# A minibinder against a Variovorax DUF3304 protein

The target was a DUF3304 domain-containing protein from Variovorax. Its site consisted mostly of loops, with a few strand residues alongside, and mixed aromatic, glycine, proline and charged positions.

Target sequence: MKTITAGNASNRSRLASRLWRSVGVSYLVLMLIACDNNEMLAGDVTGYNHMPDSGWSIAGFTINGAGGSNAQPGSGAGNSCCMSFPKHWQPGMKAKIRWVYDVKVGDPRTPPPPQEAEVDIPEYTTKTAGAVQVHFYSDHRVKVVISIYGLGHPRYPMTAEDKLPWVTRNDIVDE

Starting binder, 71 residues: MKKIAEYDVPYENYNADDADDDNGYFGNPSDFISGFLGYNPDDEDDKDVPEIYIKTDDDGKPKIRVRWIEV

In silico complex, binder last:
Amino acid sequence: MKTITAGNASNRSRLASRLWRSVGVSYLVLMLIACDNNEMLAGDVTGYNHMPDSGWSIAGFTINGAGGSNAQPGSGAGNSCCMSFPKHWQPGMKAKIRWVYDVKVGDPRTPPPPQEAEVDIPEYTTKTAGAVQVHFYSDHRVKVVISIYGLGHPRYPMTAEDKLPWVTRNDIVDE
Amino acid sequence: MKKIAEYDVPYENYNADDADDDNGYFGNPSDFISGFLGYNPDDEDDKDVPEIYIKTDDDGKPKIRVRWIEV
Repeated sequence: MKTITAGNASNRSRLASRLWRSVGVSYLVLMLIACDNNEMLAGDVTGYNHMPDSGWSIAGFTINGAGGSNAQPGSGAGNSCCMSFPKHWQPGMKAKIRWVYDVKVGDPRTPPPPQEAEVDIPEYTTKTAGAVQVHFYSDHRVKVVISIYGLGHPRYPMTAEDKLPWVTRNDIVDE
Repeated sequence: MKKIAEYDVPYENYNADDADDDNGYFGNPSDFISGFLGYNPDDEDDKDVPEIYIKTDDDGKPKIRVRWIEV
């Protein structure tokens, strides 16, 4: 009767496996529920320099600690990876932006000192969430947009005045 | 169909003149244009469709022009 011990070990192994499966399923369900409640998205970071006549470039910037590259006067920054943001927009969401100015090679002027600002993040939807786009204006003003649309898209959530000098709907005549 | 917008894409403003490399995508103009437009043809809810033209300006330089049409 040598098989009794092996049978007992097999039964204990099956019971442990069934208990572990039940714990594992419960843990997976809890994980799925938690993910649904706190889902984060990631978007590339880019920028627009709205100061074509100033000669000030943006030498670099951060938004909520995520890095952005430089933007020449009247030009844009390239894409940098990445800023994390909630899938679901909430009222009162803020972005803290820090940036440094520079000048073109050969320009003898001293650029303005480094700047910091905190701005509201405009509403986005789960359908429109996309790249994190920072807009630099004269007088150290800054705005942010999170959108799948770019500045050239008609649905970009920015007034024609705020798009200057890049593109405005007012620069385009119907016909 | 209704024309809503038409403009020259300011791509030339991305040319890096500095010794410092100042962008991640300026070696590929189509990546800039794609991001600037932000058009996804798979989005059935986006009724705004871009038409992209390459034109030569008075100086003989190529320019990219975009016309947006509401469909």

All structures and effects on binding were computed, and none was measured. Each mutant carried one replacement and was compared with the baseline, the best design up to that point.

## The binder's loop and first strand

Replacing asparagine 13 with leucine, in a binder loop, was predicted to strengthen binding greatly. Asn13 had rested against the target's Ser75, whereas the leucine lay on its Pro165 and Trp166, probably a good match for a nonpolar side chain. The binder's Asp8 also gained backbone hydrogen bonding to the target's Thr168. This mutant became the baseline.

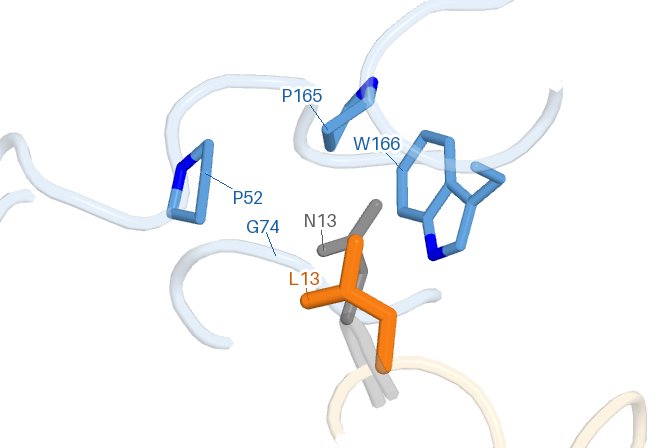
Asparagine 13 (gray) to leucine (orange), with the old binder laid onto the new pose and target residues Pro52, Gly74, Pro165 and Trp166 in blue. These views use one predicted model apiece and draw its polar contacts as dashes; only those that persist from model to model count as bonds in the text.

The loop mutant asparagine 23 to aspartate ranked lower. The amide had hydrogen-bonded to the target's Ser75 and touched its Gly76, but the carboxylate found no lasting partner. Backbone bonds from the binder's Asp8 and Asp22 to the target's Thr168 and Gly78 also disappeared. The position may need a hydrogen-bond donor, or may tolerate charge poorly.

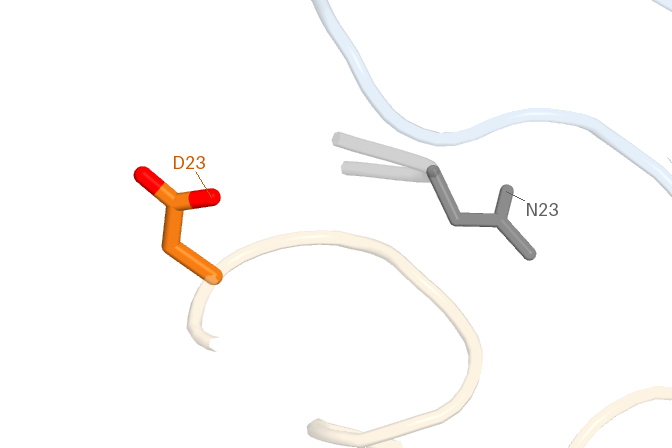
Asparagine 23 to aspartate, with the old binder laid onto the new pose and no target residue near enough to draw.

With valine 9 changed to glutamate in the first strand, predicted affinity was far lower. Valine had only grazed the target's Trp166. Glutamate made no steady contact, and the same backbone bonds to the target's Thr168 and Gly78 were lost. Removing a branched, nonpolar side chain may have unsettled the strand.

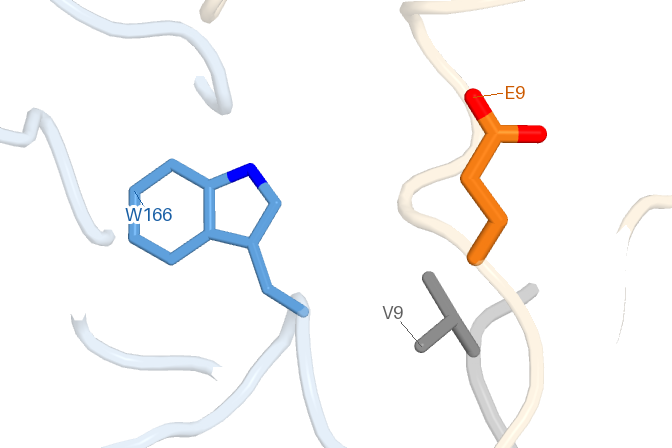
Valine 9 to glutamate, beside the target's Trp166.

Changing tyrosine 25 to phenylalanine in the loop was expected to hurt. The ring exchanged the target's Thr46 for its Tyr48, and the backbone bonds made by the binder's Asp8 and Asp22 again went missing. The hydroxyl perhaps helped to position the ring.

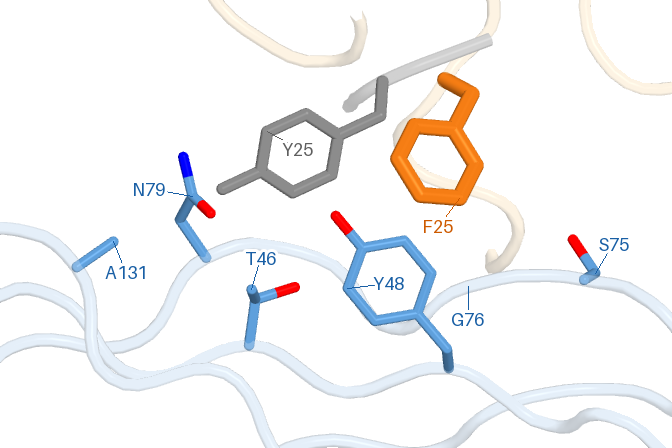
Tyrosine 25 to phenylalanine, among target residues including Thr46, Tyr48, Ser75 and Gly76.

## The helix and third strand

Leucine 37 to histidine, in the binder's helix, ranked far lower. Leucine had sat against the target's Gly152. The mutant could not be placed on the target with confidence, so there were no new contacts to interpret, although a polar ring plausibly fitted poorly where leucine had packed.

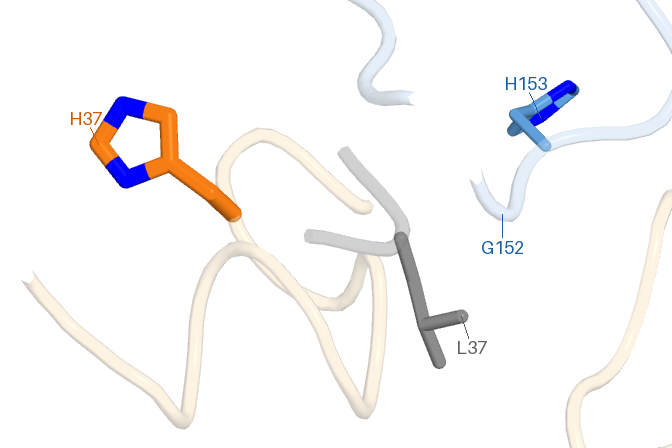
Leucine 37 to histidine, with the mutant laid onto the earlier pose beside the target's Gly152 and His153.

In the same helix, glycine 35 to lysine raised predicted affinity. Glycine had just brushed the target's Gly150, and lysine added only light contacts with its Tyr48 and Asn79. The benefit may have been indirect: the binder's Tyr25 gained a hydrogen bond to the target's Thr46, while binder residues Phe26 and Phe36 settled against target residues Ser75 and Tyr48, respectively. Lys35 joined Leu13 in the baseline.

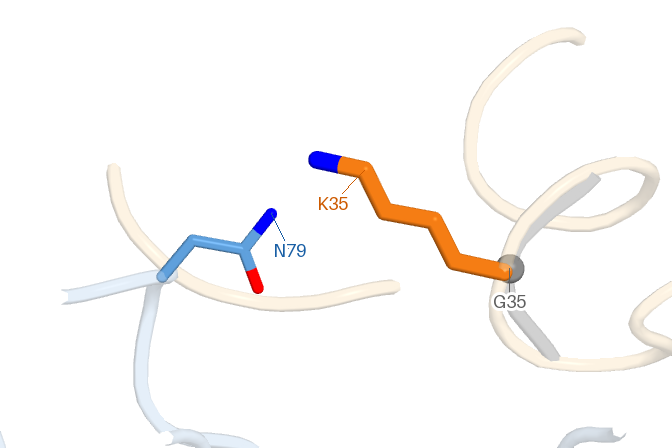
Glycine 35 to lysine, near the target's Asn79.

Tryptophan 68 to arginine, in the third strand, was predicted to weaken binding sharply. Arginine preserved the hydrogen bond to the backbone of the target's Gly152 and still met its His153 and Pro154, but no longer packed against the glycine. The binder's Ile4 also left the target's Pro154, and new contacts at the binder's N-terminus did not compensate. The broad indole face probably supplied something the hydrogen bond alone could not.

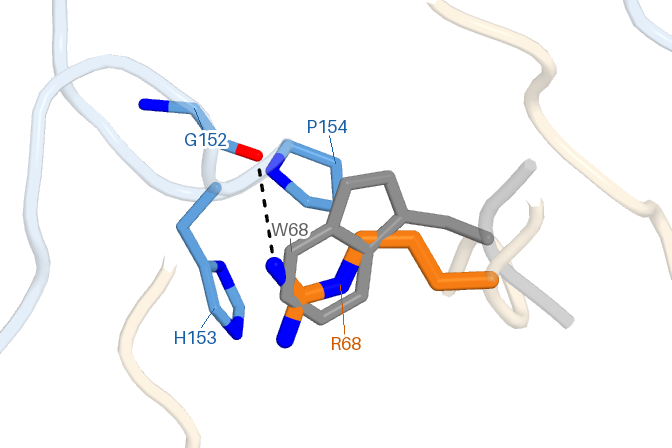
Tryptophan 68 to arginine, with the target's Gly152, His153 and Pro154.

Back in the helix, phenylalanine 36 to isoleucine ranked lower. Phenylalanine had lain among the target's Tyr48, Leu151, Gly152 and Trp166, with backbone hydrogen bonds to Leu151 and Gly152. Isoleucine retained only the Gly152 bond and the Trp166 packing. Although the binder's Lys35 picked up contacts, the shorter, branched side chain seemed a poorer fit for this pocket.

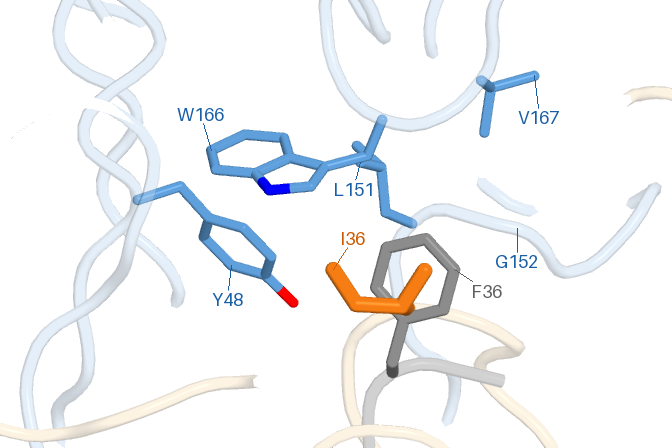
Phenylalanine 36 to isoleucine, among the target's Tyr48, Leu151, Gly152, Trp166 and Val167.

Predicted affinity fell steeply when phenylalanine 36 was changed to methionine. The backbone bonds survived, as did packing with the target's Leu151, Gly152 and Trp166, but contact with its Tyr48 was lost, and the binder's Leu13 came off Trp166. A flexible chain may imitate the ring's shape poorly, though the contacts did not explain why methionine fared worse than isoleucine.

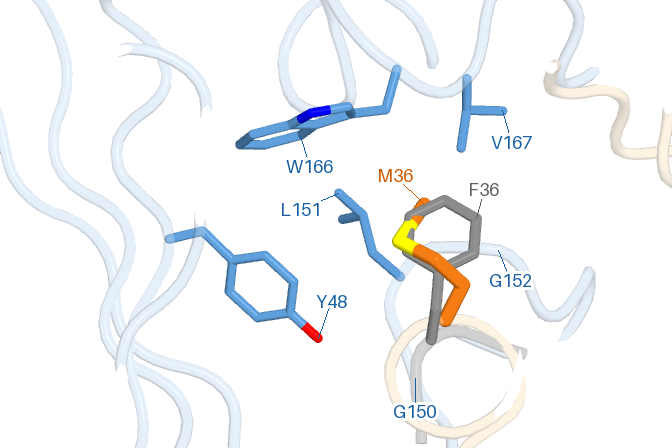
Phenylalanine 36 to methionine, with target residues including Tyr48, Leu151, Gly152 and Trp166.

## The strands and the helix pocket

Valine 9 to alanine, in the first strand, was predicted to weaken binding. In this baseline valine packed against the target's Trp166, which alanine scarcely reached. A salt bridge between the binder's Glu6 and the target's Arg169 was among the other losses. Together with the glutamate mutant, this suggested a need for some nonpolar bulk here.

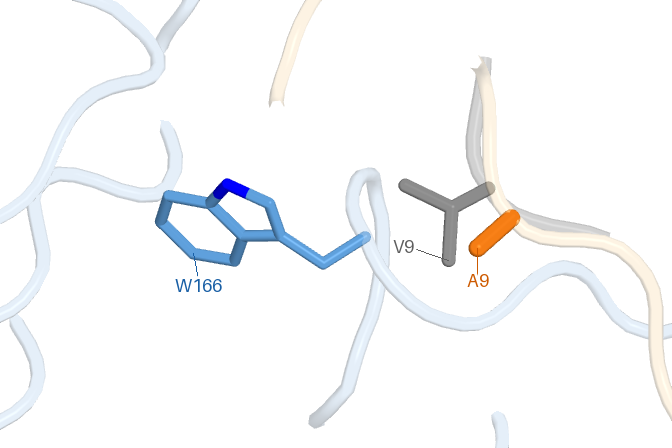
Valine 9 to alanine, beside the target's Trp166.

On the second strand, changing aspartate 48 to leucine was expected to help. Aspartate had touched the target's His153 and Pro154 and formed a salt bridge with its Arg155. Leucine lay against that proline and arginine, while the binder's Asp46 took up a salt bridge to the arginine. The design thus appeared to gain nonpolar packing while keeping the charge paired. Leu48 was carried forward.

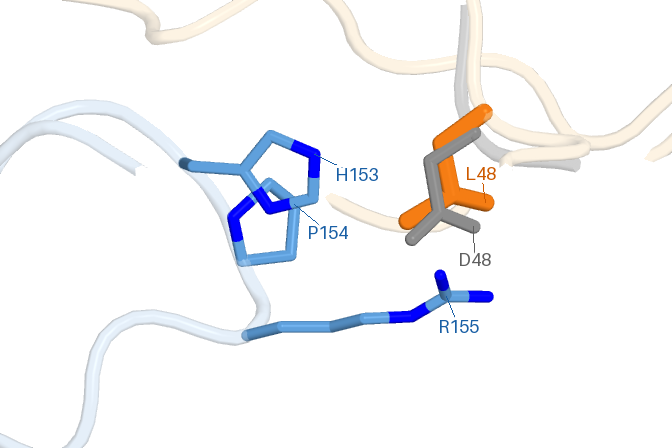
Aspartate 48 to leucine, with the target's His153, Pro154 and Arg155.

The helix mutant phenylalanine 36 to tryptophan ranked far below the new baseline. Tryptophan kept all of phenylalanine's contacts and also reached the target's Val167. The only loss was between the binder's Tyr25 and the target's Gly76, which hardly accounted for so large a drop. The bigger ring may have strained a pocket better matched to phenylalanine.

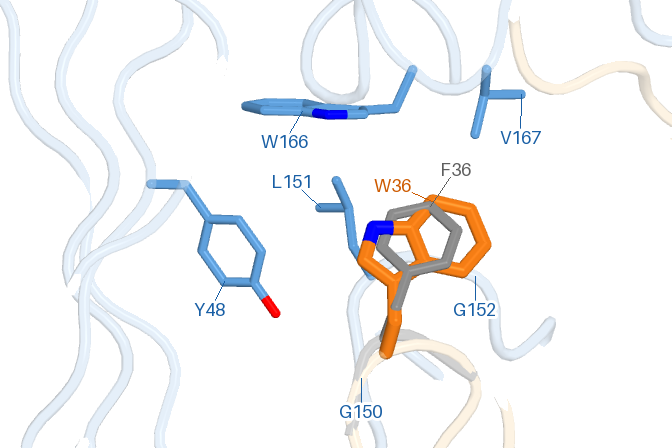
Phenylalanine 36 to tryptophan, among target residues including Tyr48, Leu151, Trp166 and Val167.

Arginine 67 to glutamate, in the third strand, lowered predicted affinity. Arginine had made glancing contact with the target's Glu175, and glutamate had no stable partner. Binder residues Asn23 and Phe36 also lost their packing with target residues Gly76 and Tyr48, respectively. Repulsion from the target's acidic C-terminus was a plausible cause.

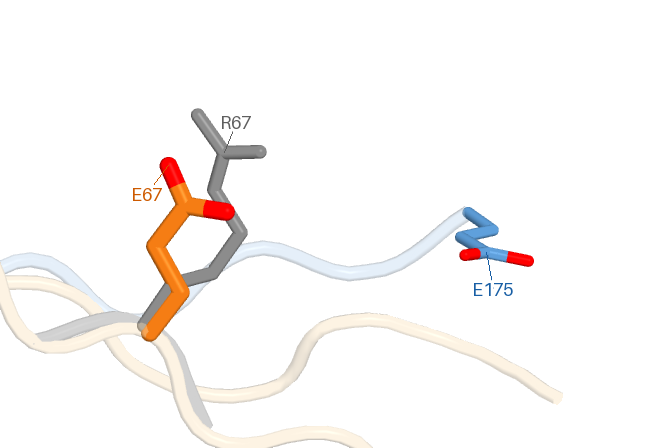
Arginine 67 to glutamate, near the target's Glu175.

## The loop's aromatic residues

Replacing tyrosine 25 with asparagine was expected to hurt. By now the tyrosine hydrogen-bonded to the target's Thr46 and lay across its Thr46, Tyr48 and Gly76, and asparagine held none of these. Since phenylalanine had also ranked lower, the position seemed to need both the ring and its hydroxyl.

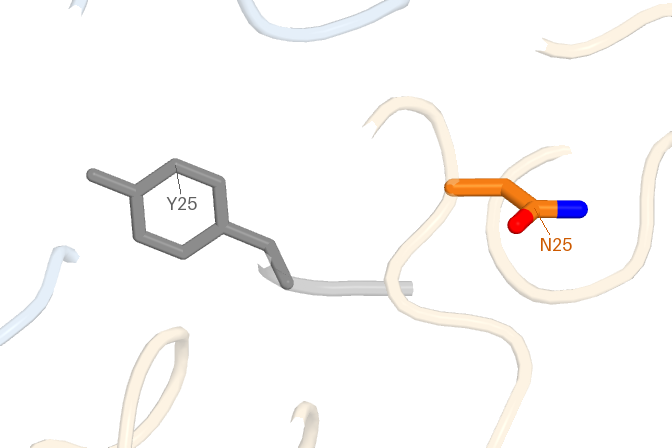
Tyrosine 25 to asparagine, with the old binder laid onto the new pose and no target residue close enough to show.

Next to it, phenylalanine 26 to tyrosine ranked lower. Phenylalanine had nestled against the target's Tyr48, Ser75 and Trp166, whereas tyrosine merely skimmed Tyr48. The binder's Tyr25 also lost its hydrogen bond to the target's Thr46. There was probably little room for an added hydroxyl among these rings.

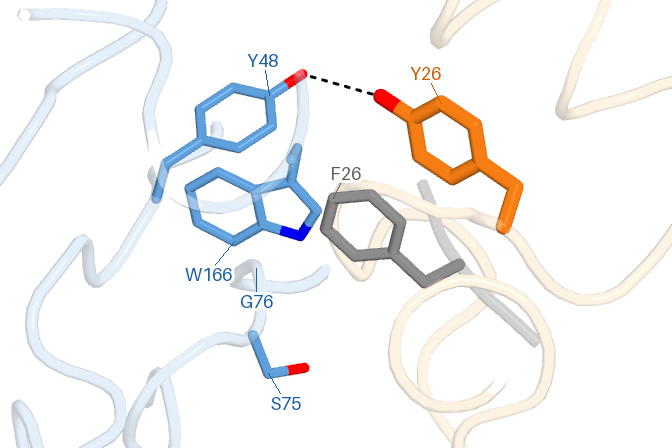
Phenylalanine 26 to tyrosine, with the target's Tyr48, Ser75, Gly76 and Trp166.

## The interface as a whole

The best design combined asparagine 13 to leucine, glycine 35 to lysine and aspartate 48 to leucine. It ranked far higher than the start, and its interface was predicted with confidence.

Final sequence: MKKIAEYDVPYELYNADDADDDNGYFGNPSDFISKFLGYNPDDEDDKLVPEIYIKTDDDGKPKIRVRWIEV

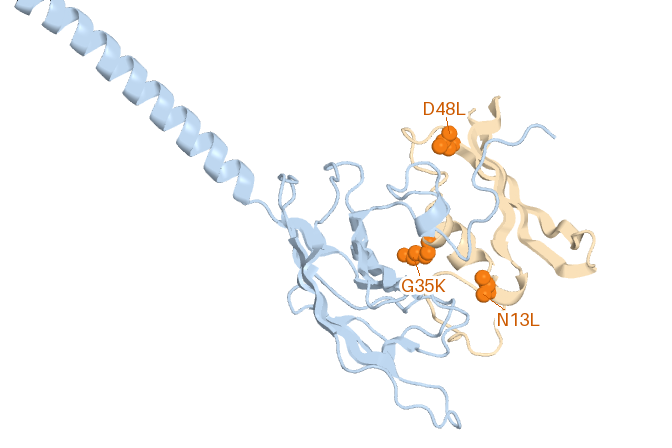
The final complex, with the target in pale blue, the binder in pale orange and the side chains that differ from the start as orange spheres.

The predictions favored nonpolar cover for the target's Trp166, supplied by the binder's Val9, Pro10, Leu13, Phe26 and Phe36. Along the target's loop from Gly152 to Arg155, they favored leucine at binder positions 37 and 48 and tryptophan at 68. Around these patches, the preferred binder residues were more polar: an amide at 23, tyrosine at 25, lysine at 35 and arginine at 67. Backbone hydrogen bonds from the binder's first strand and helix, and salt bridges from its Asp8, Asp45, Asp46 and Arg65, rounded out the modelled interface.

The computed rankings argued against acidic side chains at binder positions 9, 23 and 67, smaller ones at 9 and 25, and more polar ones at 26, 37 and 68. They favored leaving the tested aromatic residues as they were, notably at position 36, where phenylalanine outranked branched, flexible and larger replacements alike.